The target is a bacterial single-stranded DNA-binding protein.

Target sequence: MISSEYVVKKSNDKDLHLIIELGLPESDPTSETGDYRCKFSVLALDIDEYIYGVDAIQSYCMALKRFNFLVNDVISEGGKFYYPGFLDIEVDILATYF

Starting minibinder: NVSPATRRVVRETFRRQGLDMGDYDPDDLERLAEVVNENPGSPAAVQNVIFALAEKYPEFVALTKELVARAVELARQ

Here is the predicted structure of the unmutated complex.
């Protein structure tokens, strides 16, 4: 399991602490085609999903794409990302990670 | 040649997520329906077309969990 913590700030809202967790690729036991899946979870946002791929690497790539969609969604709602302990320096997640 | 069962699953998934299919390019909706119709037993295929369309319509990400699950159910028939 891989995880990172961020703080999201929005105007007039209390800061939101996000822990983003990404499971390593595993075989999907229910798949007829031998697909793989990664867990993607962000408990603070009530997100707990499997992300699928045609093989192990592809499922991990898709999980990272899901992370990208989450970041864009947060930004579109006016959220800004920060590392814990560095709440005066905004992290440009899109430029740094994607 | 998208089956009525597939069209119903797609339409109901949009409705449950609060999305109006009339807001979107009919060609994009047909692409989604065709992939589901041809690959209902493949969560990866259904998810991947949703993620491709989500580049244009970010709100489509919300369709993923239900549409994948319902497509798999359809494949078991």
């Amino acid at each position: 399991m891989i995880s990172s913590e961020y703080v999201v700030k929005k105007s007039n809202d209390k800061d939101l602490h996000l822990i983003i967790e990404l499971g390593l690729p595993e075989s999907d036991p229910t798949s007829e085609t031998g697909d793989y899946r990664c867990k993607f979870s962000v408990l603070a946002l009530d997100i707990d999903e499997y992300i699928y791929g045609v093989d192990a690497i592809q499922s991990y790539c898709m999980a990272l794409k899901r992370f990208n969609f989450l970041v864009n969604d947060v930004i579109s709602e006016g959220g800004k990302f920060y590392y814990p302990g560095f709440l005066d320096i905004e992290v440009d997640i899109l430029a740094t990670y994607f | 040649n998208v089956s009525p069962a597939t069209r119903r699953v797609v339409r109901e998934t949009f409705r449950r997520q609060g999305l109006d299919m009339g807001d979107y390019d009919p060609d994009d909706l047909e692409r989604l329906a065709e992939v589901v119709n041809e690959n209902p037993g493949s969560p990866a295929a259904v998810q991947n077309v949703i993620f491709a369309l989500a580049e244009k319509y970010p709100e489509f990400v919300a369709l993923t969990k239900e549409l994948v699950a319902r497509a798999v159910e359809l494949a078991r028939q």

All structures and binding effects described here were computed, and none has been tested by experiment.

## Mutant 1: positions 42 and 51

With p.Ser42Arg/p.Phe51Met, the binder was much less likely to bind, by the model, than the starting design, which remained the incumbent. Binder Ser42, in a loop, had only grazed target Thr33 and Asp35, whereas Phe51 in helix 3 had rested against target Ile51, Lys65, Arg66 and Phe69. The mutant could not be placed reliably. Flexible methionine may have been a poor substitute for a broad ring, although the arginine could also have contributed.

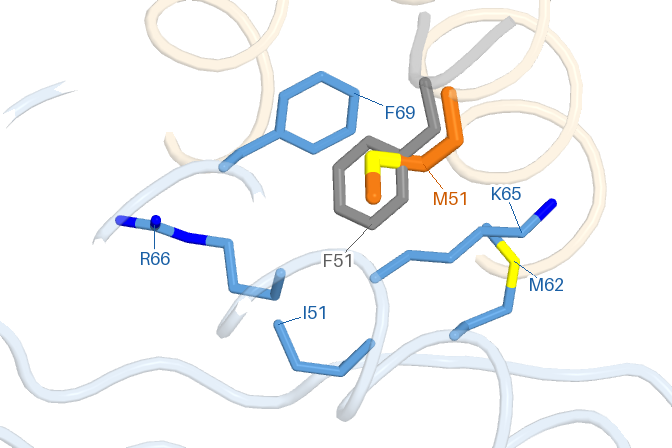
Binder p.Phe51Met near target Ile51, Lys65, Arg66 and Phe69, with the old side chain gray, the new one orange and target residues blue. Throughout, dashed lines are the polar contacts of just the one model drawn; the text goes by what most predictions agree on, which may be fewer bonds.

## Mutant 2: positions 44 and 68

The model rated p.Ala44Lys/p.Val68Asn less likely to bind than the incumbent. In binder helix 3, Ala44 had lain against target Tyr52 and Gly53; lysine kept both, reached Val54 and formed a salt bridge with Asp35. In helix 4, polar Asn68 lost valine's light touch on target Tyr52. The added charge pair was not enough to make the combination favorable.

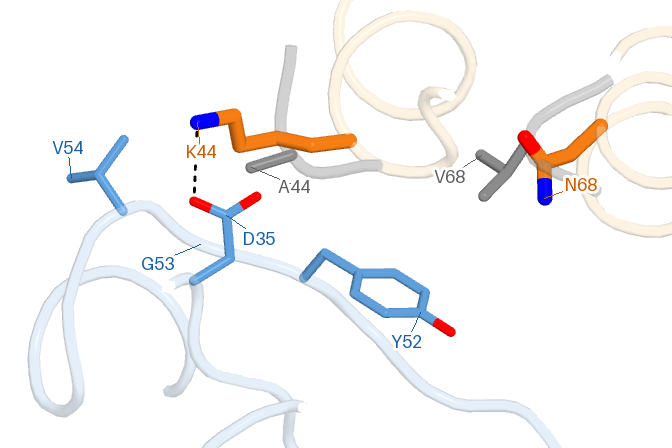
Binder p.Ala44Lys/p.Val68Asn with target Asp35, Tyr52, Gly53 and Val54.

## Mutant 3: positions 44 and 61

Next, p.Ala44Leu/p.Val61Leu made binding less likely in the model. Binder Leu44 added target Asp35 and Val54 to alanine's contacts, and binder Lys65 gained a hydrogen bond to the backbone of target Asp48. However, Leu61 in helix 4 touched only target Phe69, where valine had also met Arg66. That loss, or a greasy leucine beside a carboxylate, may have outweighed the gains.

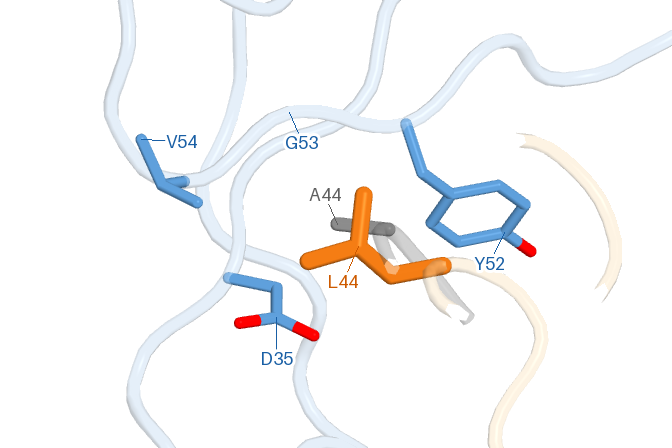
Binder p.Ala44Leu with target Asp35, Tyr52, Gly53 and Val54.

## Mutant 4: positions 42, 51 and 68

Predicted binding became far less likely with p.Ser42Arg/p.Phe51Gln/p.Val68Asn. No dependable complex emerged. The mutant put polar amides in place of the binder's central ring and the valine near target Tyr52, plausibly removing nonpolar surface that the interface needed. It also repeated Arg42, so no single cause could be assigned.

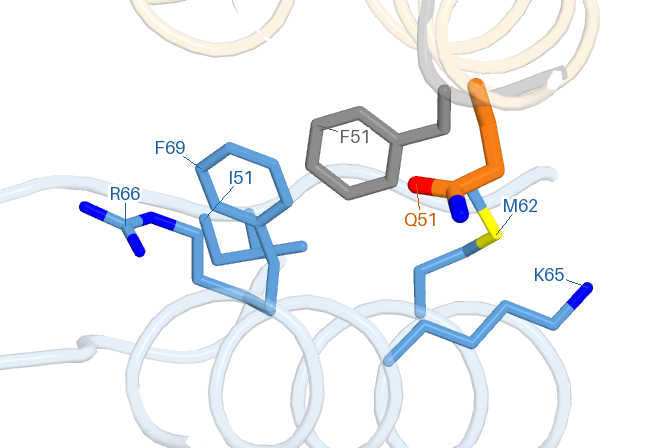
Binder p.Phe51Gln with target Ile51, Met62, Lys65, Arg66 and Phe69.

## Mutant 5: positions 43, 47 and 51

The combination p.Pro43Ile/p.Gln47Lys/p.Phe51Trp was much less likely to bind, by the model. In binder helix 3, Pro43 had leaned on target Tyr52, while Gln47 had contacted target Ile51 and Tyr52 and hydrogen-bonded to the Tyr52 backbone. The mutant's position was uncertain. Lysine cannot reproduce an amide's hydrogen-bonding pattern, and tryptophan, though aromatic, may have been too large.

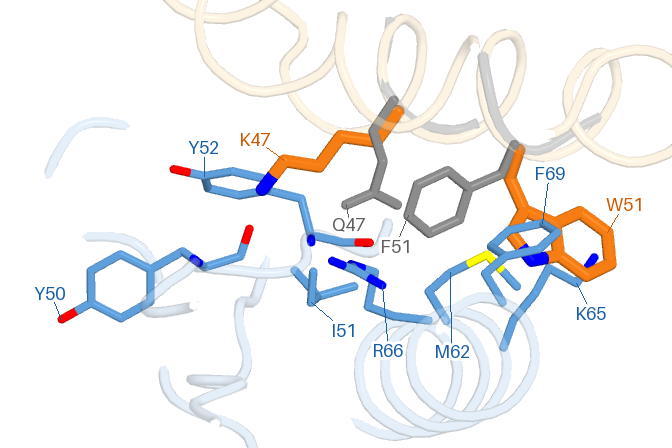
Binder p.Phe51Trp and p.Gln47Lys laid onto the earlier pose, with target Ile51, Tyr52, Arg66 and Phe69.

## Mutant 6: positions 43, 44 and 47

For p.Pro43Val/p.Ala44Pro/p.Gln47Ile, the computed likelihood of binding fell sharply. All three original binder residues had touched target Tyr52, and without them the model found no convincing arrangement. Isoleucine has no side-chain group to replace glutamine's hydrogen bond, and moving the proline may have disturbed the start of helix 3.

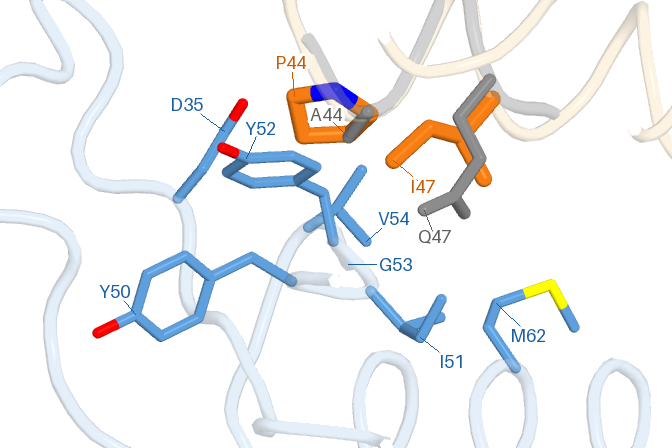
Binder p.Gln47Ile and p.Ala44Pro laid onto the earlier pose, with target Asp35, Ile51, Tyr52 and Gly53.

## Mutant 7: position 11

The single mutation p.Arg11Glu left the binder about as likely to bind, by the model, and was not retained. Neither residue at this helix 1 position made lasting contact with the target, which probably explained why reversing the charge mattered so little.

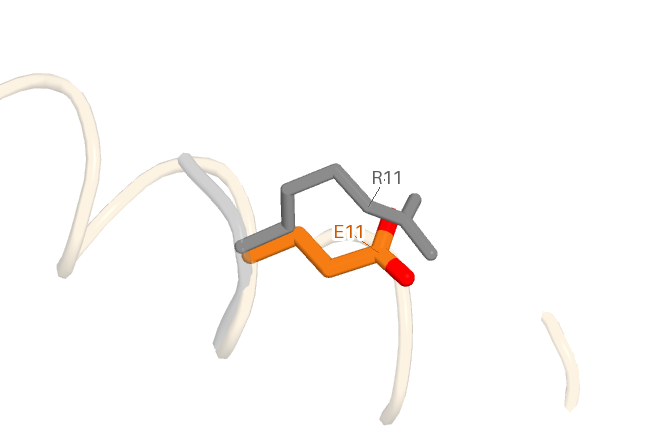
Binder p.Arg11Glu, with no target residue close enough to draw.

## Mutant 8: positions 51 and 55

The model judged p.Phe51Met/p.Glu55Asp far less likely to bind. Binder Glu55, in helix 3, had only brushed target Lys65 and Phe69, and aspartate shortened it while keeping its charge. Again the binding geometry was unresolved. Methionine had now fared badly beside different partner mutations, strengthening the suspicion that losing binder Phe51 was responsible.

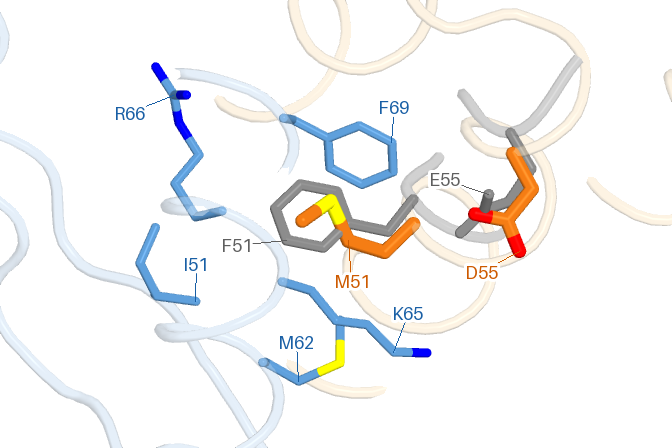
Binder p.Phe51Met/p.Glu55Asp with target Ile51, Lys65, Arg66 and Phe69.

## Mutant 9: positions 61 and 68

Binding was much less likely, by the model, after p.Val61Phe/p.Val68Ala. The mutant had no trustworthy placement. A ring at binder position 61 may have crowded target Arg66 and Phe69, where valine had fitted, while alanine at 68 offered less reach toward target Tyr52.

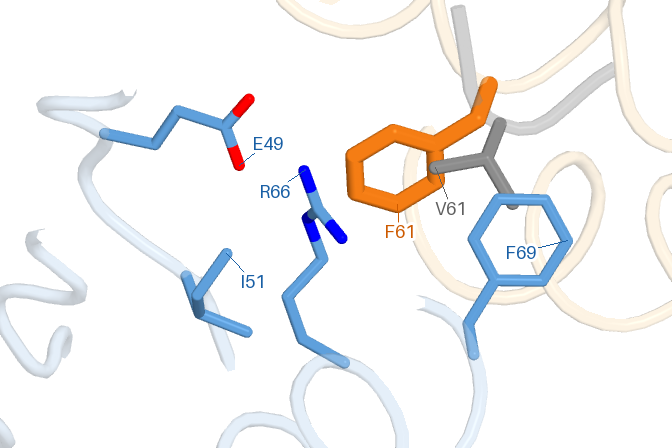
Binder p.Val61Phe with target Glu49, Ile51, Arg66 and Phe69.

## Mutant 10: positions 43, 47 and 68

Introducing p.Pro43Tyr/p.Gln47Trp/p.Val68Leu left a binder far less likely to bind in the model. Three binder side chains around target Tyr52 grew at once, and the complex could not be predicted with confidence. Crowding and the removal of Gln47's hydrogen-bonding amide were both plausible causes.

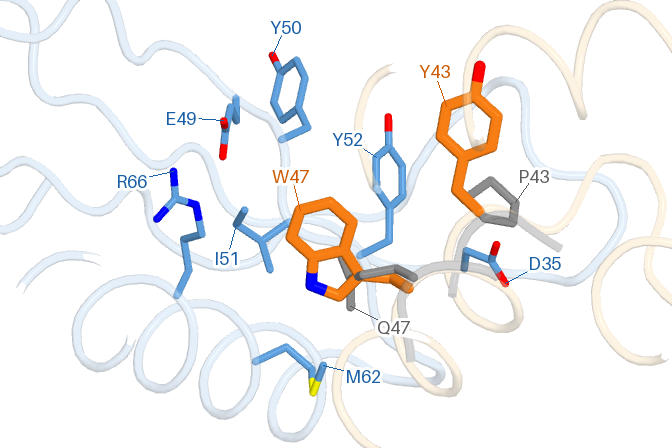
Binder p.Gln47Trp and p.Pro43Tyr with target Asp35, Tyr50, Ile51 and Tyr52.

## Mutant 11: position 68

With p.Val68Ile, the design was more likely to bind, by the model, and became the incumbent. Valine had scarcely reached target Tyr52, but isoleucine settled against it. One extra carbon apparently closed the gap while preserving valine's nonpolar, beta-branched character. As the only change, this mutation could take the credit.

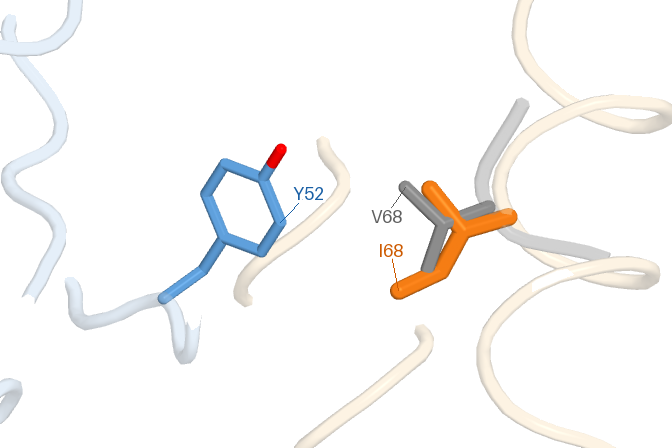
Binder p.Val68Ile with target Tyr52.

## Mutant 12: positions 43, 54 and 61

The model found p.Pro43Lys/p.Ala54Gly/p.Val61Ile more likely to bind, and all three mutations were carried forward. Binder Lys43 kept proline's contact with target Tyr52, adding a salt bridge to Asp28 and a hydrogen bond to Thr30. Its long, positively charged side chain seemed well suited to that acidic target loop. Binder Ile61 preserved the contacts with target Arg66 and Phe69, while Gly54 in helix 3 gave up most of alanine's contact with Phe69. Lysine offered the clearest explanation, but was never tested alone.

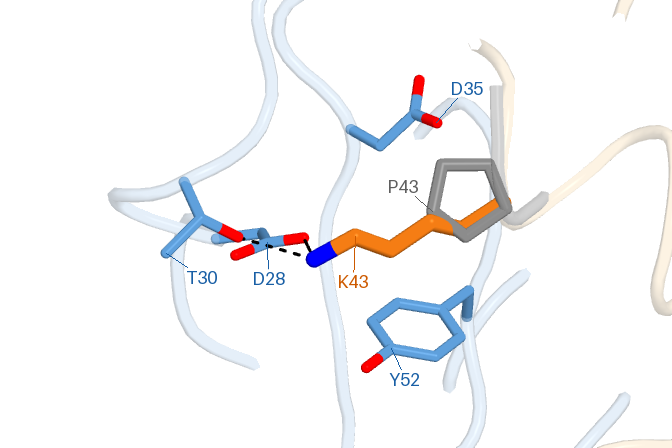
Binder p.Pro43Lys with target Asp28, Thr30, Asp35 and Tyr52.

## Mutant 13: positions 50 and 65

Against this incumbent, p.Ile50Ala/p.Lys65Pro was predicted to be much less likely to bind. Neither binder Ile50, in helix 3, nor binder Lys65, in helix 4, had steadily touched the target. The binder shifted: Ala50 still made no contact, but Pro65 met target Tyr52, Ala44 met target Asp35, and Gln47 met target Met62. Meanwhile, binder Ile68 left Tyr52 and Glu55 lost a salt bridge to target Lys65. A proline within a helix, or a cavity left by isoleucine, may have deformed the scaffold.

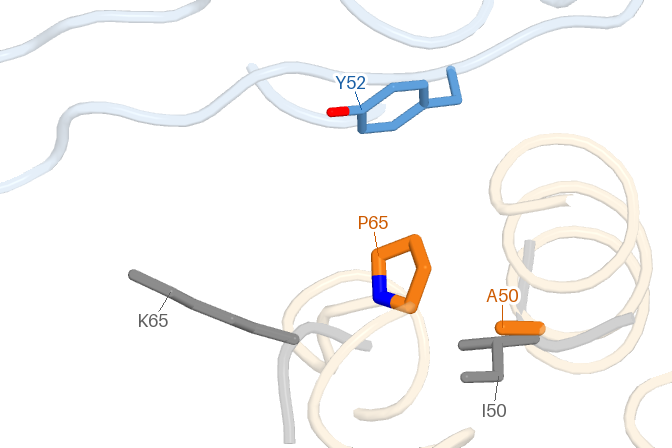
Binder p.Lys65Pro/p.Ile50Ala with target Tyr52, the old binder laid onto the new pose.

## Mutant 14: positions 11 and 13

The pair p.Arg11Glu/p.Thr13Val was more likely to bind, by the model, and replaced the incumbent. Both helix 1 positions lacked stable target contacts before and after, and binder Phe51 and Glu55 both lost their interactions with target Lys65. The contacts therefore did not explain the gain. Glu11 alone had been neutral in an earlier background, hinting at an effect of Val13 on the fold, but this remained conjecture.

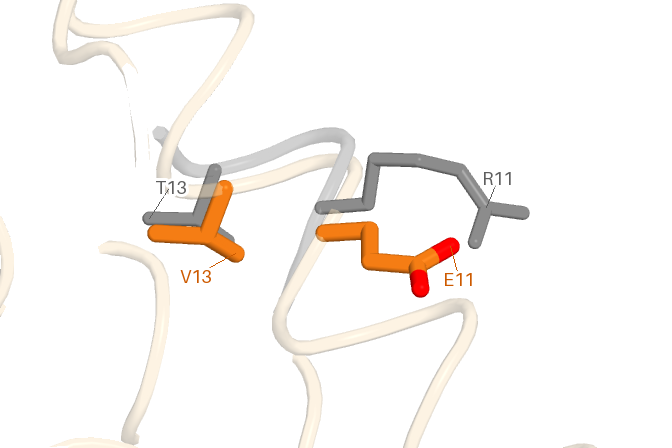
Binder p.Arg11Glu/p.Thr13Val, with no target residue near enough to show.

## Mutant 15: positions 54 and 68

The modeled likelihood of binding dropped steeply with p.Gly54Phe/p.Ile68Phe. Binder Phe54 reached target Phe69 and Asn72, Phe68 stayed against target Tyr52, and Phe51 regained target Lys65. Elsewhere, binder Ala44 lost target Val54, Ile61 lost target Arg66, and Asn48 lost its hydrogen bond to target Gln58. The added rings may have pushed the surfaces out of register.

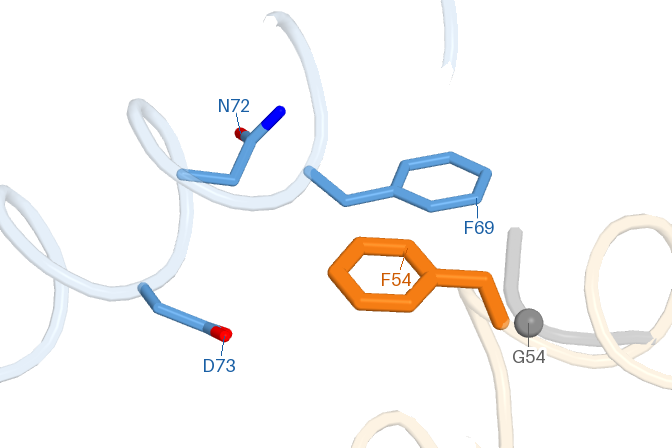
Binder p.Gly54Phe with target Phe69, Asn72 and Asp73.

## Mutant 16: positions 43, 47 and 51

By the model, p.Lys43Tyr/p.Gln47Phe/p.Phe51Asn was far less likely to bind. No credible complex was obtained. The binder had given up the charge facing target Asp28, the amide bonded to the target Tyr52 backbone, and the ring spanning target Ile51, Met62, Arg66 and Phe69. Any of these losses could have mattered.

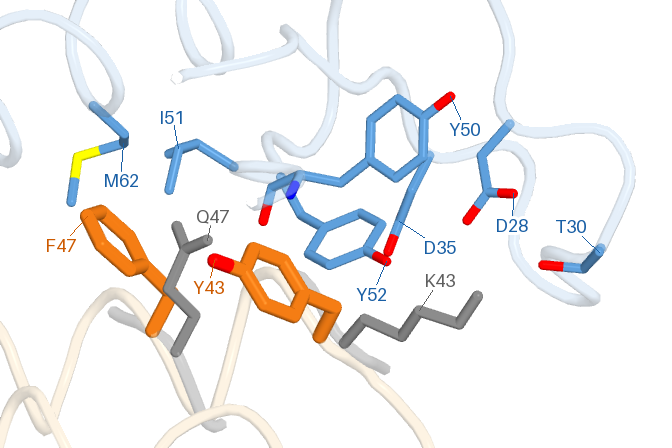
Binder p.Gln47Phe and p.Lys43Tyr laid onto the earlier pose, with target Asp28, Thr30, Ile51 and Tyr52.

## Mutant 17: position 51

On its own, p.Phe51Glu made the binder much less likely to bind in the model. Glutamate kept only target Met62 among the ring's partners, and binder Ala44 lost target Tyr52. Despite nearby target Lys65 and Arg66, no salt bridge appeared. The site seemed to need a ring of phenylalanine's size and shape, consistent with every earlier replacement.

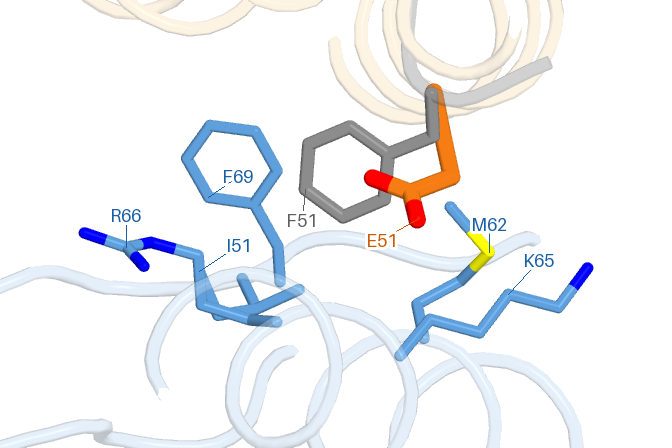
Binder p.Phe51Glu with target Ile51, Met62, Lys65, Arg66 and Phe69.

## Mutant 18: positions 41, 44 and 54

The mutant p.Gly41Tyr/p.Ala44Ser/p.Gly54Met was less likely to bind than the incumbent, by the model. In the binder's loop, Tyr41 contacted target Glu32, where glycine had skimmed Thr33. Binder Ser44 kept alanine's backbone hydrogen bond to target Asp35 and added another hydrogen bond to that residue, but lost target Val54. Binder Met54 pressed against target Phe69, and Asn48 again lost its bond to target Gln58. That loss had also accompanied Phe54, suggesting that bulk here unsettled helix 3.

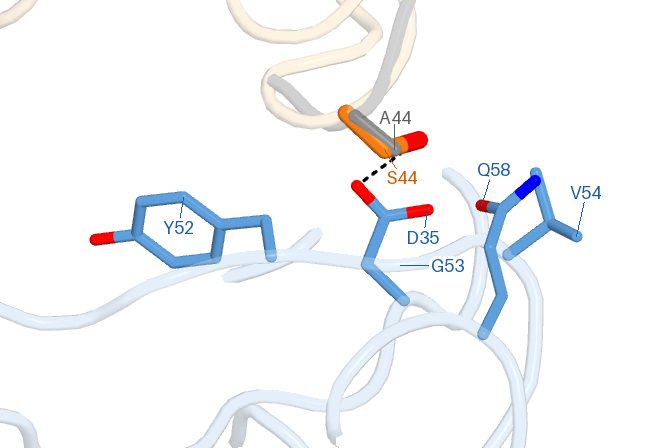
Binder p.Ala44Ser with target Asp35, Tyr52, Gly53, Val54 and Gln58.

## The resulting design

The best design overall was mutant 14, carrying p.Arg11Glu/p.Thr13Val/p.Pro43Lys/p.Ala54Gly/p.Val61Ile/p.Val68Ile. By the model, it was far more likely to bind than the starting design, and its interface was confidently predicted.

Final sequence: NVSPATRRVVEEVFRRQGLDMGDYDPDDLERLAEVVNENPGSKAAVQNVIFALGEKYPEFIALTKELIARAVELARQ

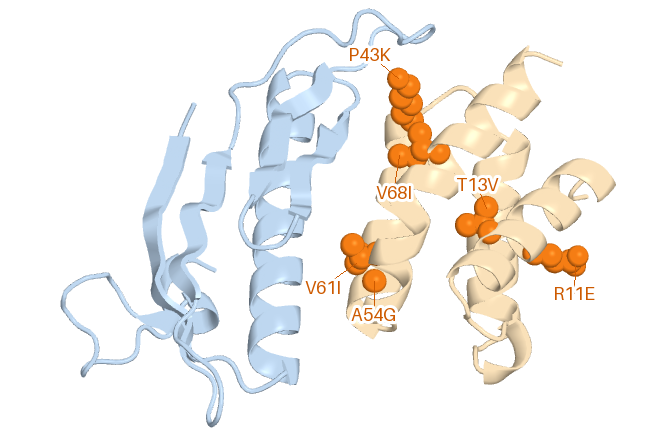
The final complex, with the target pale blue, the binder pale orange and side chains differing from the start as orange spheres.

## What the predictions favored

The predictions favored an interface carried by binder helix 3. Phe51 covered target Ile51, Met62, Arg66 and Phe69, and Gln47 supplied an amide to the target Tyr52 backbone; every mutant replacing either fared far worse. Binder Lys43 provided a long, positive side chain for target Asp28 and Thr30. Small Ala44 fitted against target Asp35 and Tyr52 through Val54, and polar Asn48 bonded to target Gln58 while touching Met62. On helix 4, the model preferred medium-sized, beta-branched hydrophobic residues: Ile61 against target Arg66 and Phe69, and Ile68 against target Tyr52.

The results argued against bulk at binder position 54, rings at 61 or 68, larger side chains at 44 and proline within helix 4, although each was tested only alongside other mutations. Extra local contacts often came with a worse prediction, and the favored designs were those that extended the interface while keeping its central residues in place.